A nanobody against a MaoC domain dehydratase

The nanobody covers a surface made mostly of loops, with a few helical residues, on a MaoC domain protein dehydratase from Sulfolobaceae. The structures and all effects on binding come from a prediction model, so they are plausible guesses and not measurements.

Target sequence: MEYKVGYKFTTKRRTITDADIILFAGLTGDWHPAHLDDIYAKNSIFGKRVAHGFLTLSILQGLLAQHKIVEDIIALLGINNVKFKSPVFVGDTIWSECEITDSRESKSRPNNFIVTIHCIGKKQDNSDVLEYEVIELMKY

Starting nanobody: QLQLVESGGGLVQAGGSLRLSCTASGSTFIMGWFRQGPGKEREFVAYIVVESGSTYYADSVKGRFTISRDNAKNTLYLQMNSLKSEDTAVYYCAAALFPNDYDTVWGKGTRVTVSS

Co-folded model of the target and the binder:
């Protein structure tokens, strides 16, 4: 696959559910009441329980991983410049709009490419929820 | 130390309108309004995300209240239309300074009384 700088694509969408939040808290140990306690959350600036920032990032990365442009991934090398922009709640549908911003052949692995993908996570009202970059080692 | 100063409260007849203001002394990530009626718990009214302009409203005020912000003045507004007696409350400006900030900064409040 050719990894052209400037190539733009959009991932599939996914709706965030209450089960996602509860399972993520159980998996990670992040039990903060902002995510799990309706009484606490109703009195927070958000007005209701909010998804973990890392849950949102994890789901967006999962959607990216399903896209054909990254089908030939060898390794996720890093994540850069993560910025949380809007809260995400149960019932929100999220996806990413992405662009390849760098692509170079690996010096240590000929015919493999180090690809940087810049993504803006969106939700159904078209607002930005998260900005992030992934650096991936890819087969040609 | 972020400070929030509310103004614009007063007495208004049912069906009337009122505009609340809140000036922040510094940068914020999200700003909003809460209210506390007589003998009641403080409840969420609305918020706005500063960078995106994204808004969210409690069901009880949806369609009647509009939250907005003047970025140049660091000033949050709440336009309250079609006021009802159950809207009588002290209205508090609130803010969070950072993304995923668990702390909420509160103003001192401004009183709104809706007479029948």
């Amino acid at each position: 696959m050719e990894y052209k700088v400037g190539y733009k694509f959009t991932t599939k969408r996914r709706t965030i559910t209450d089960a996602d939040i509860i399972l993520f808290a159980g998996l990670t140990g992040d039990w903060h009441p902002a995510h799990l306690d309706d009484i606490y959350a109703k009195n927070s600036i958000f007005g209701k329980r909010v998804a973990h920032g890392f849950l949102t990032l994890s789901i967006l990365q999962g959607l990216l991983a399903q896209h054909k442009i990254v089908e030939d991934i060898i390794a996720l090398l890093g994540i850069n410049n993560v910025k949380f922009k809007s809260p995400v709640f149960v019932g929100d549908t999220i996806w990413s709009e992405c662009e390849i911003t760098d692509s170079r052949e690996s010096k240590s692995r000929p015919n493999n490419f180090i690809v940087t993908i810049h993504c803006i996570g969106k939700k159904q009202d078209n607002s930005d929820v998260l900005e992030y970059e992934v650096i991936e080692l890819m087969k040609y | 130390q972020l400070q929030l100063v509310e103004s614009g409260g007063g007495l208004v007849q049912a069906g009337g309108s009122l505009r609340l203001s809140c000036t922040a002394s510094g940068s914020t990530f999200i700003m909003g309004w809460f209210r506390q009626g007589p003998g009641k718990e403080r409840e969420f009214v609305a918020y706005i995300v500063v960078e995106s302009g994204s808004t969210y409203y409690a069901d009880s005020v949806k369609g009647r209240f509009t939250i907005s912000r003047d970025n140049a003045k660091n000033t949050l507004y709440l336009q309250m239309n079609s006021l009802k007696s159950e809207d009588t409350a002290v209205y508090y400006c609130a803010a969070a300074l950072f993304p995923n900030d668990y702390d909420t900064v509160w103003g001192k409040g401004t009183r709104v009384t809706v007479s029948s």

Numbering runs sequentially along each chain, with no antibody scheme. The covered surface includes the target's His32 to His35 stretch, its Asn43 to Lys48 segment, its Phe84 to Phe89 loop and Asp125. Each round modifies the current lead, initially the starting nanobody.

Round 1. Phe29 to Glu with Tyr102 to His is expected to reduce affinity. Phe29 lies against target Lys85, while Tyr102 rests on target His32 and Ala34 and hydrogen bonds to His35. The variant cannot be placed reliably, and neither substitution can be blamed alone.

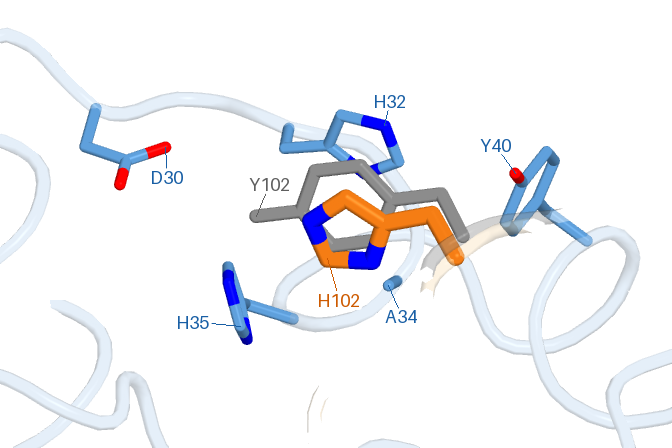
Tyr102 to His near target His32, Ala34 and His35, with the old side chain gray, the new one orange and the target's residues blue. The close-ups each come from a single predicted structure, whose polar contacts are dashed; the text counts only contacts that most of the models share.

Round 2. Asp101 to Phe with Tyr102 to Arg is predicted to be harmful. Asp101 only grazes target Phe46, so Tyr102 has more contact to lose, but the model offers no dependable arrangement to confirm that explanation.

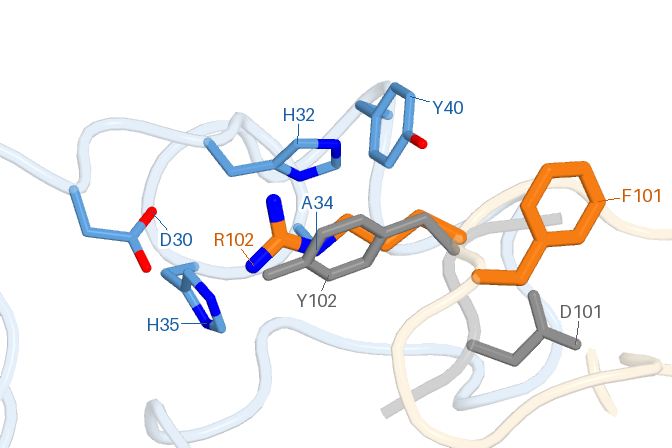
Tyr102 to Arg and Asp101 to Phe, with target His32, Ala34 and His35.

Round 3. Ala96 to Leu with Thr104 to Ile makes binding less likely, by the model. Both original residues skim target Ile45, and Thr104 also Ser44. Larger side chains may crowd this loop, though their placement is uncertain.

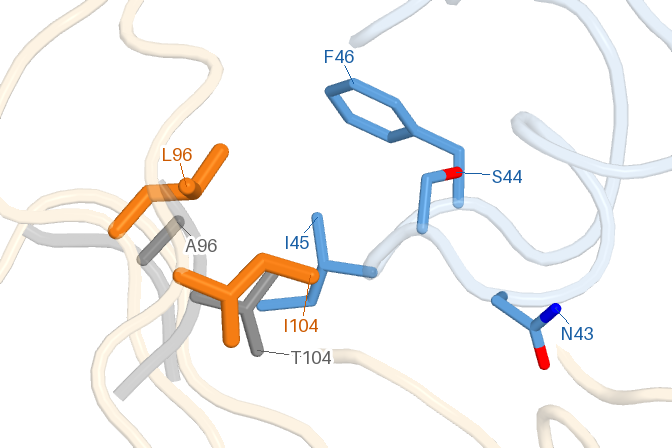
Thr104 to Ile and Ala96 to Leu beside target Asn43 through Phe46.

Round 4. Ile30 to Met is predicted to be harmless but no help, so the current lead stays. Methionine keeps the contacts with target Ile45 and Phe46 and reaches Pro87. The binder's Tyr102 gains a backbone hydrogen bond to target Tyr40 while its Phe34 leaves target Asn43, perhaps an even trade.

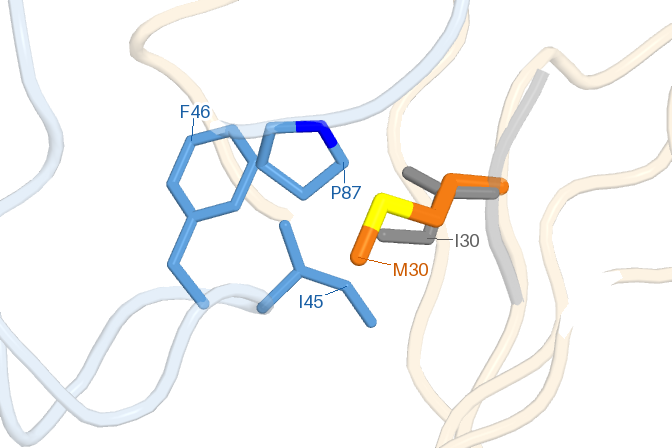
Ile30 to Met with target Ile45, Phe46 and Pro87.

Round 5. Phe29 to Glu with Pro99 to Ile is expected to enhance affinity, and both are carried forward. Proline meets only target Phe84, whereas isoleucine lies along Phe84, Lys85, Ser86 and Pro87. Position 29 gives up target Lys85 and just brushes Phe84, and the binder's Phe44 picks up target Phe46. Broader nonpolar contact at 99 is a plausible cause, though it is not tested separately.

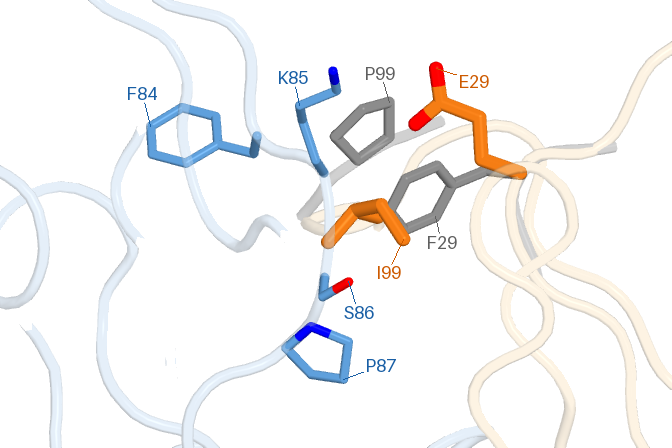
Pro99 to Ile and Phe29 to Glu along target Phe84 through Pro87.

Round 6. Gly32 to Ile with Tyr102 to Ser is predicted to destabilize the complex severely, and no trustworthy pose emerges. Isoleucine adds bulk where glycine sits near target Ile45, and serine is probably too short to replace the ring against target His32, Ala34 and His35.

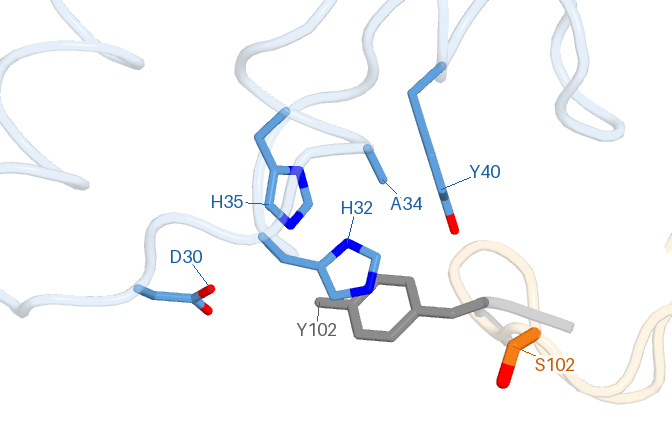
Tyr102 to Ser, laid onto the earlier pose, near target His32, Ala34 and His35.

Round 7. Ser54 to Arg is expected to leave affinity about unchanged and is not kept. Serine hardly reaches target Asp125 and Ser127, while arginine hydrogen bonds to the Asp125 backbone and leans on Ser127. The binder's Tyr56 loses target Lys48, which may offset the gain.

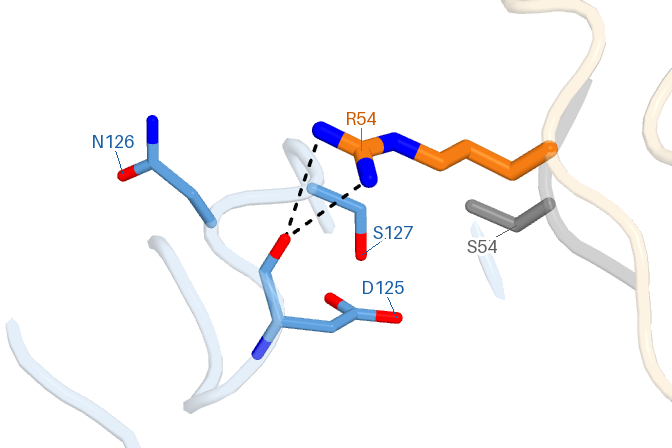
Ser54 to Arg beside target Asp125, Asn126 and Ser127.

Round 8. With Ala94 to Tyr, the nanobody is far less likely to bind, by the model. Alanine makes only glancing contact with target Ile45. The variant has no reliable placement, but this lone substitution suggests there is no room for a large ring.

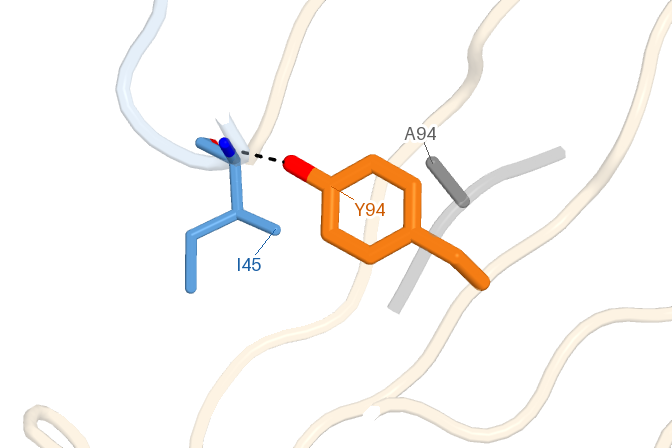
Ala94 to Tyr near target Ile45.

Round 9. Glu51 to Asp with Ser54 to Phe is predicted to destabilize the complex. Aspartate, one methylene shorter, loses the salt bridge to target Lys85. Phenylalanine stays as marginal to target Asp125 and Ser127 as serine, apparently giving nothing back.

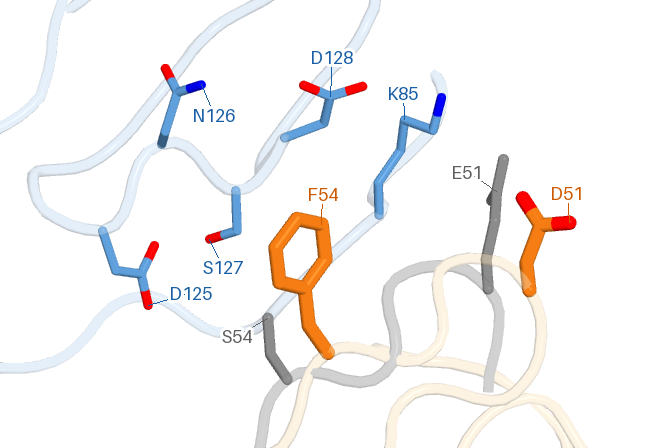
Ser54 to Phe and Glu51 to Asp with target Lys85, Asp125 and Ser127.

Round 10. Ile99 to Arg with Thr104 to Val is expected to reduce affinity sharply. The pose becomes uncertain. Thr104 scarcely meets target Ile45, so the likelier culprit is a long, charged side chain replacing isoleucine along target Phe84 through Pro87.

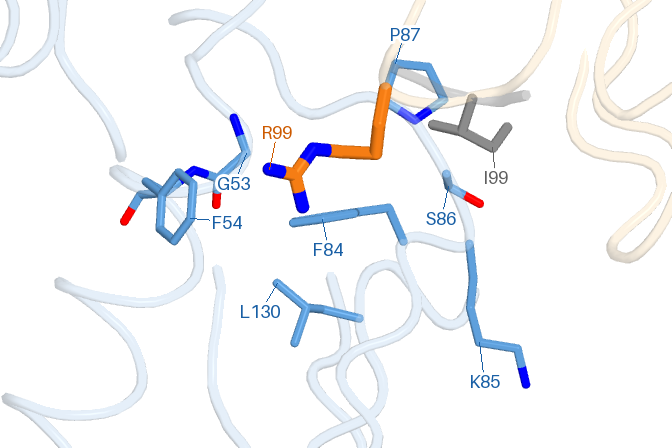
Ile99 to Arg, laid onto the earlier pose, near target Phe84 through Pro87.

Round 11. Ile99 to Leu with Tyr102 to Gln is predicted to be very harmful. Leucine branches differently from the isoleucine on the target's Phe84 loop, and glutamine removes the ring from target His32 and Ala34. No convincing complex results, and either substitution could be responsible.

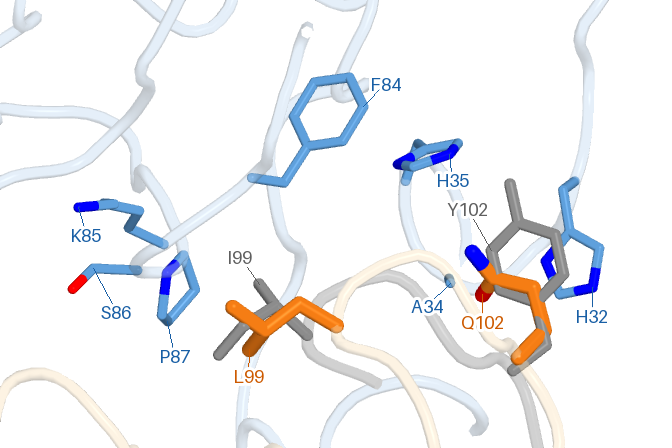
Ile99 to Leu and Tyr102 to Gln with target His32, Ala34, His35 and Phe84 through Pro87.

Round 12. Tyr47 to Thr with Ser54 to Arg is predicted to stabilize the complex and becomes the current lead. Threonine gives up target Pro87 and Phe89, keeps Phe46 and hydrogen bonds to the Ile45 backbone. Arg54 replaces serine's faint contacts with a salt bridge to target Asp125 and hydrogen bonds to its backbone and to Ser127. The binder's Val49 and Tyr56 gain target Phe46, and Tyr56 trades target Lys48 for Pro87. Since Arg54 alone makes no difference, the smaller residue at 47 may let this face settle closer.

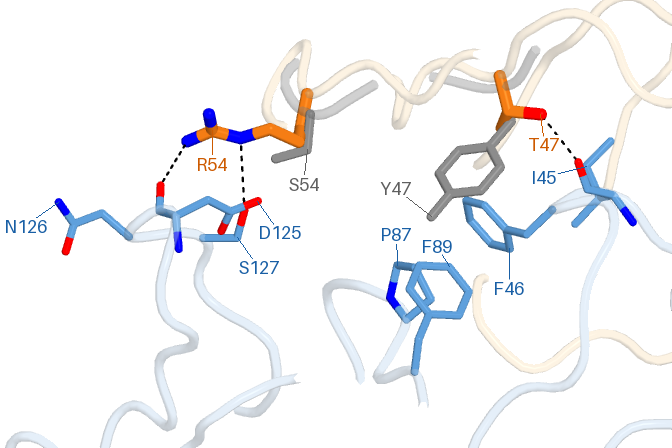
Tyr47 to Thr and Ser54 to Arg with target Ile45, Phe46, Pro87, Phe89, Asp125 and Ser127.

Round 13. Ile30 to Val is predicted to be helpful and is kept. Valine still touches target Ile45 and Phe46, and the binder's Thr47 now also presses on target Ile45. Trimming one carbon may allow a snugger fit.

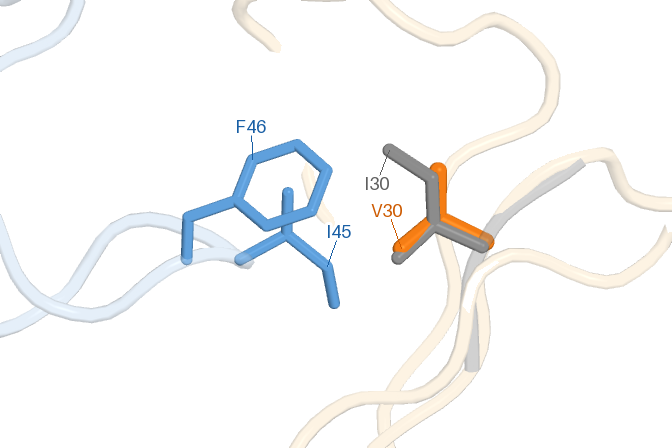
Ile30 to Val with target Ile45 and Phe46.

Round 14. Val30 to Ile with Asn100 to Asp is expected to reduce affinity. Position 30 keeps target Ile45 and Phe46, position 100 keeps target Phe84, and the binder's Glu41 even gains a salt bridge to target Lys42. The contacts do not explain the loss, though it agrees with the earlier preference for valine.

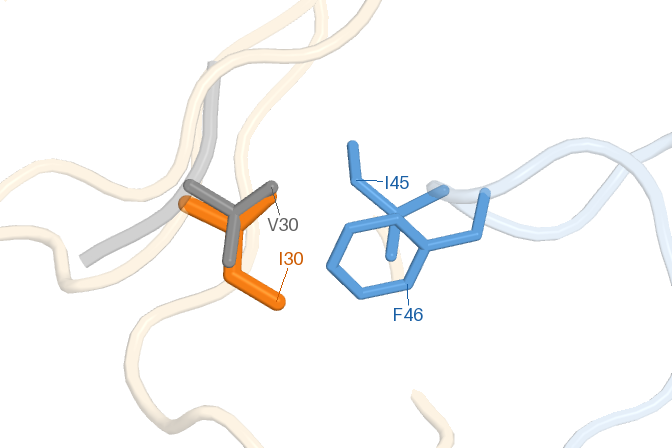
Val30 to Ile with target Ile45 and Phe46.

Round 15. Asn100 to Leu with Tyr102 to His leaves binding about as likely, by the model, and the current lead stands. Leucine meets target Phe84 as asparagine does. Histidine holds target His32 but loses Ala34 and the hydrogen bond to His35. A smaller ring may suffice here, or leucine may compensate.

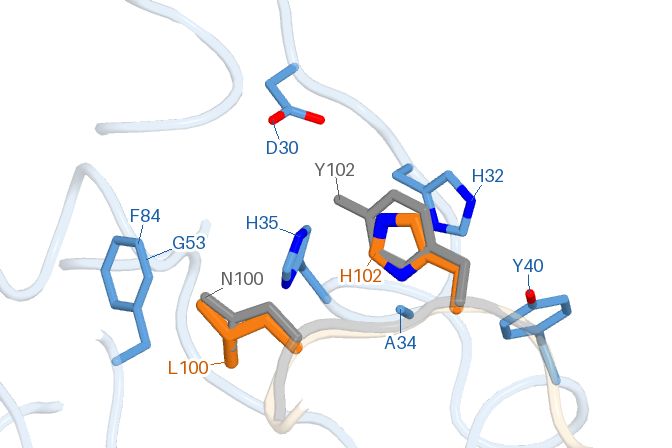
Tyr102 to His and Asn100 to Leu with target His32, Ala34, His35 and Phe84.

Round 16. Ile99 to Gln is predicted to destabilize the complex greatly. Isoleucine covers target Phe84, Lys85 and Ser86. Glutamine hydrogen bonds to the Lys85 and Ser86 backbone but lies against only Lys85. Those bonds apparently cannot repay the lost nonpolar contact and the cost of taking an amide out of water.

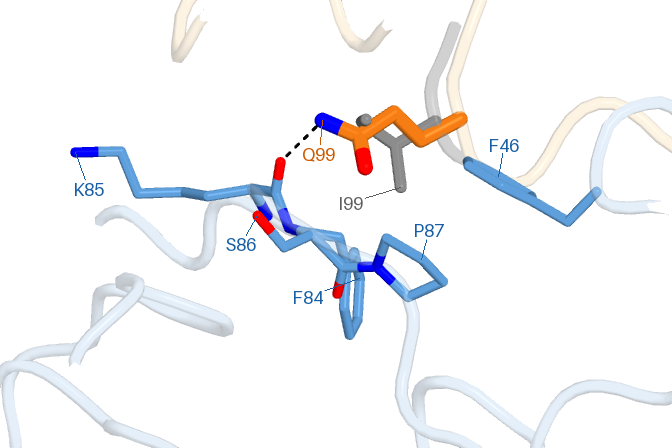
Ile99 to Gln with target Phe46 and Phe84 through Pro87.

Round 17. Ala96 to Asn with Thr104 to Pro is expected to reduce affinity steeply. Ala96 now sits against target Ile45, while Thr104 skims target Asn43 through Ile45. A polar group may suit that spot poorly, or proline may distort the binder's loop, but the pose is too uncertain to tell.

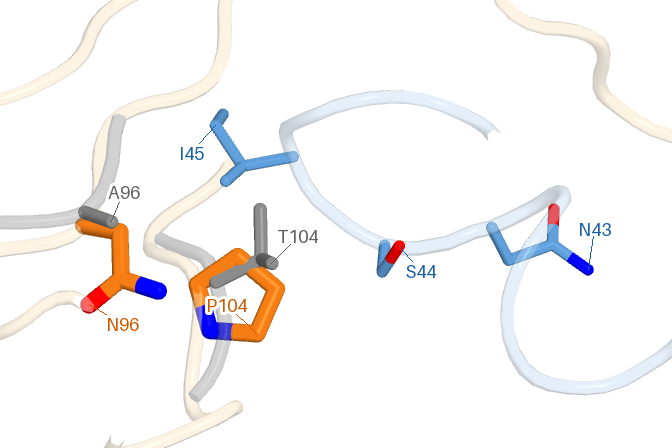
Thr104 to Pro and Ala96 to Asn, laid onto the earlier pose, near target Asn43, Ser44 and Ile45.

The best design is the lead from round 13, carrying Phe29 to Glu, Ile30 to Val, Tyr47 to Thr, Ser54 to Arg and Pro99 to Ile. Its interface is confidently modelled, and it is predicted to be far more likely to bind than the start.

Final nanobody: QLQLVESGGGLVQAGGSLRLSCTASGSTEVMGWFRQGPGKEREFVATIVVESGRTYYADSVKGRFTISRDNAKNTLYLQMNSLKSEDTAVYYCAAALFINDYDTVWGKGTRVTVSS

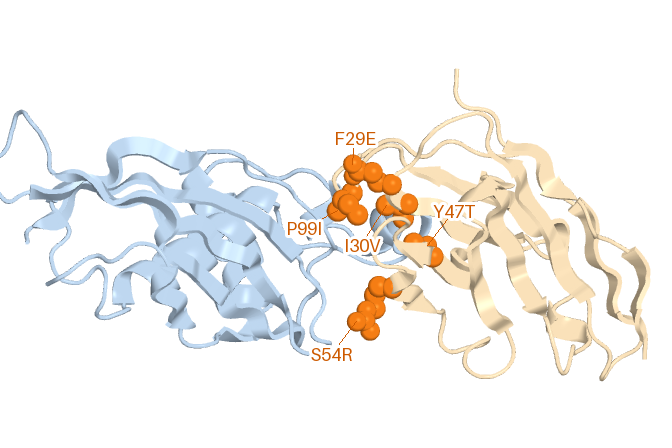
The final complex, with the target pale blue, the binder pale orange and side chains that differ from the start as orange spheres.

The predictions favor a close, largely nonpolar fit around target Ile45 and Phe46, made by the binder's compact Val30, Thr47, Val49 and Ala96 and aromatic Phe34, Phe44 and Tyr56. The target's Phe84 loop is best served by isoleucine at binder position 99, with Asn100 alongside. Long charged side chains complete the site: Glu51 reaches target Lys85, and Arg54, helpful only when paired with Thr47, reaches target Asp125. At binder position 102 the model favors a ring against target His32, with tyrosine the safer choice. It disfavors polar or charged residues at 99 and a large ring at 94. Less certainly, since they come in paired substitutions, it also disfavors enlarging binder positions 32 and 96 or shortening Glu51.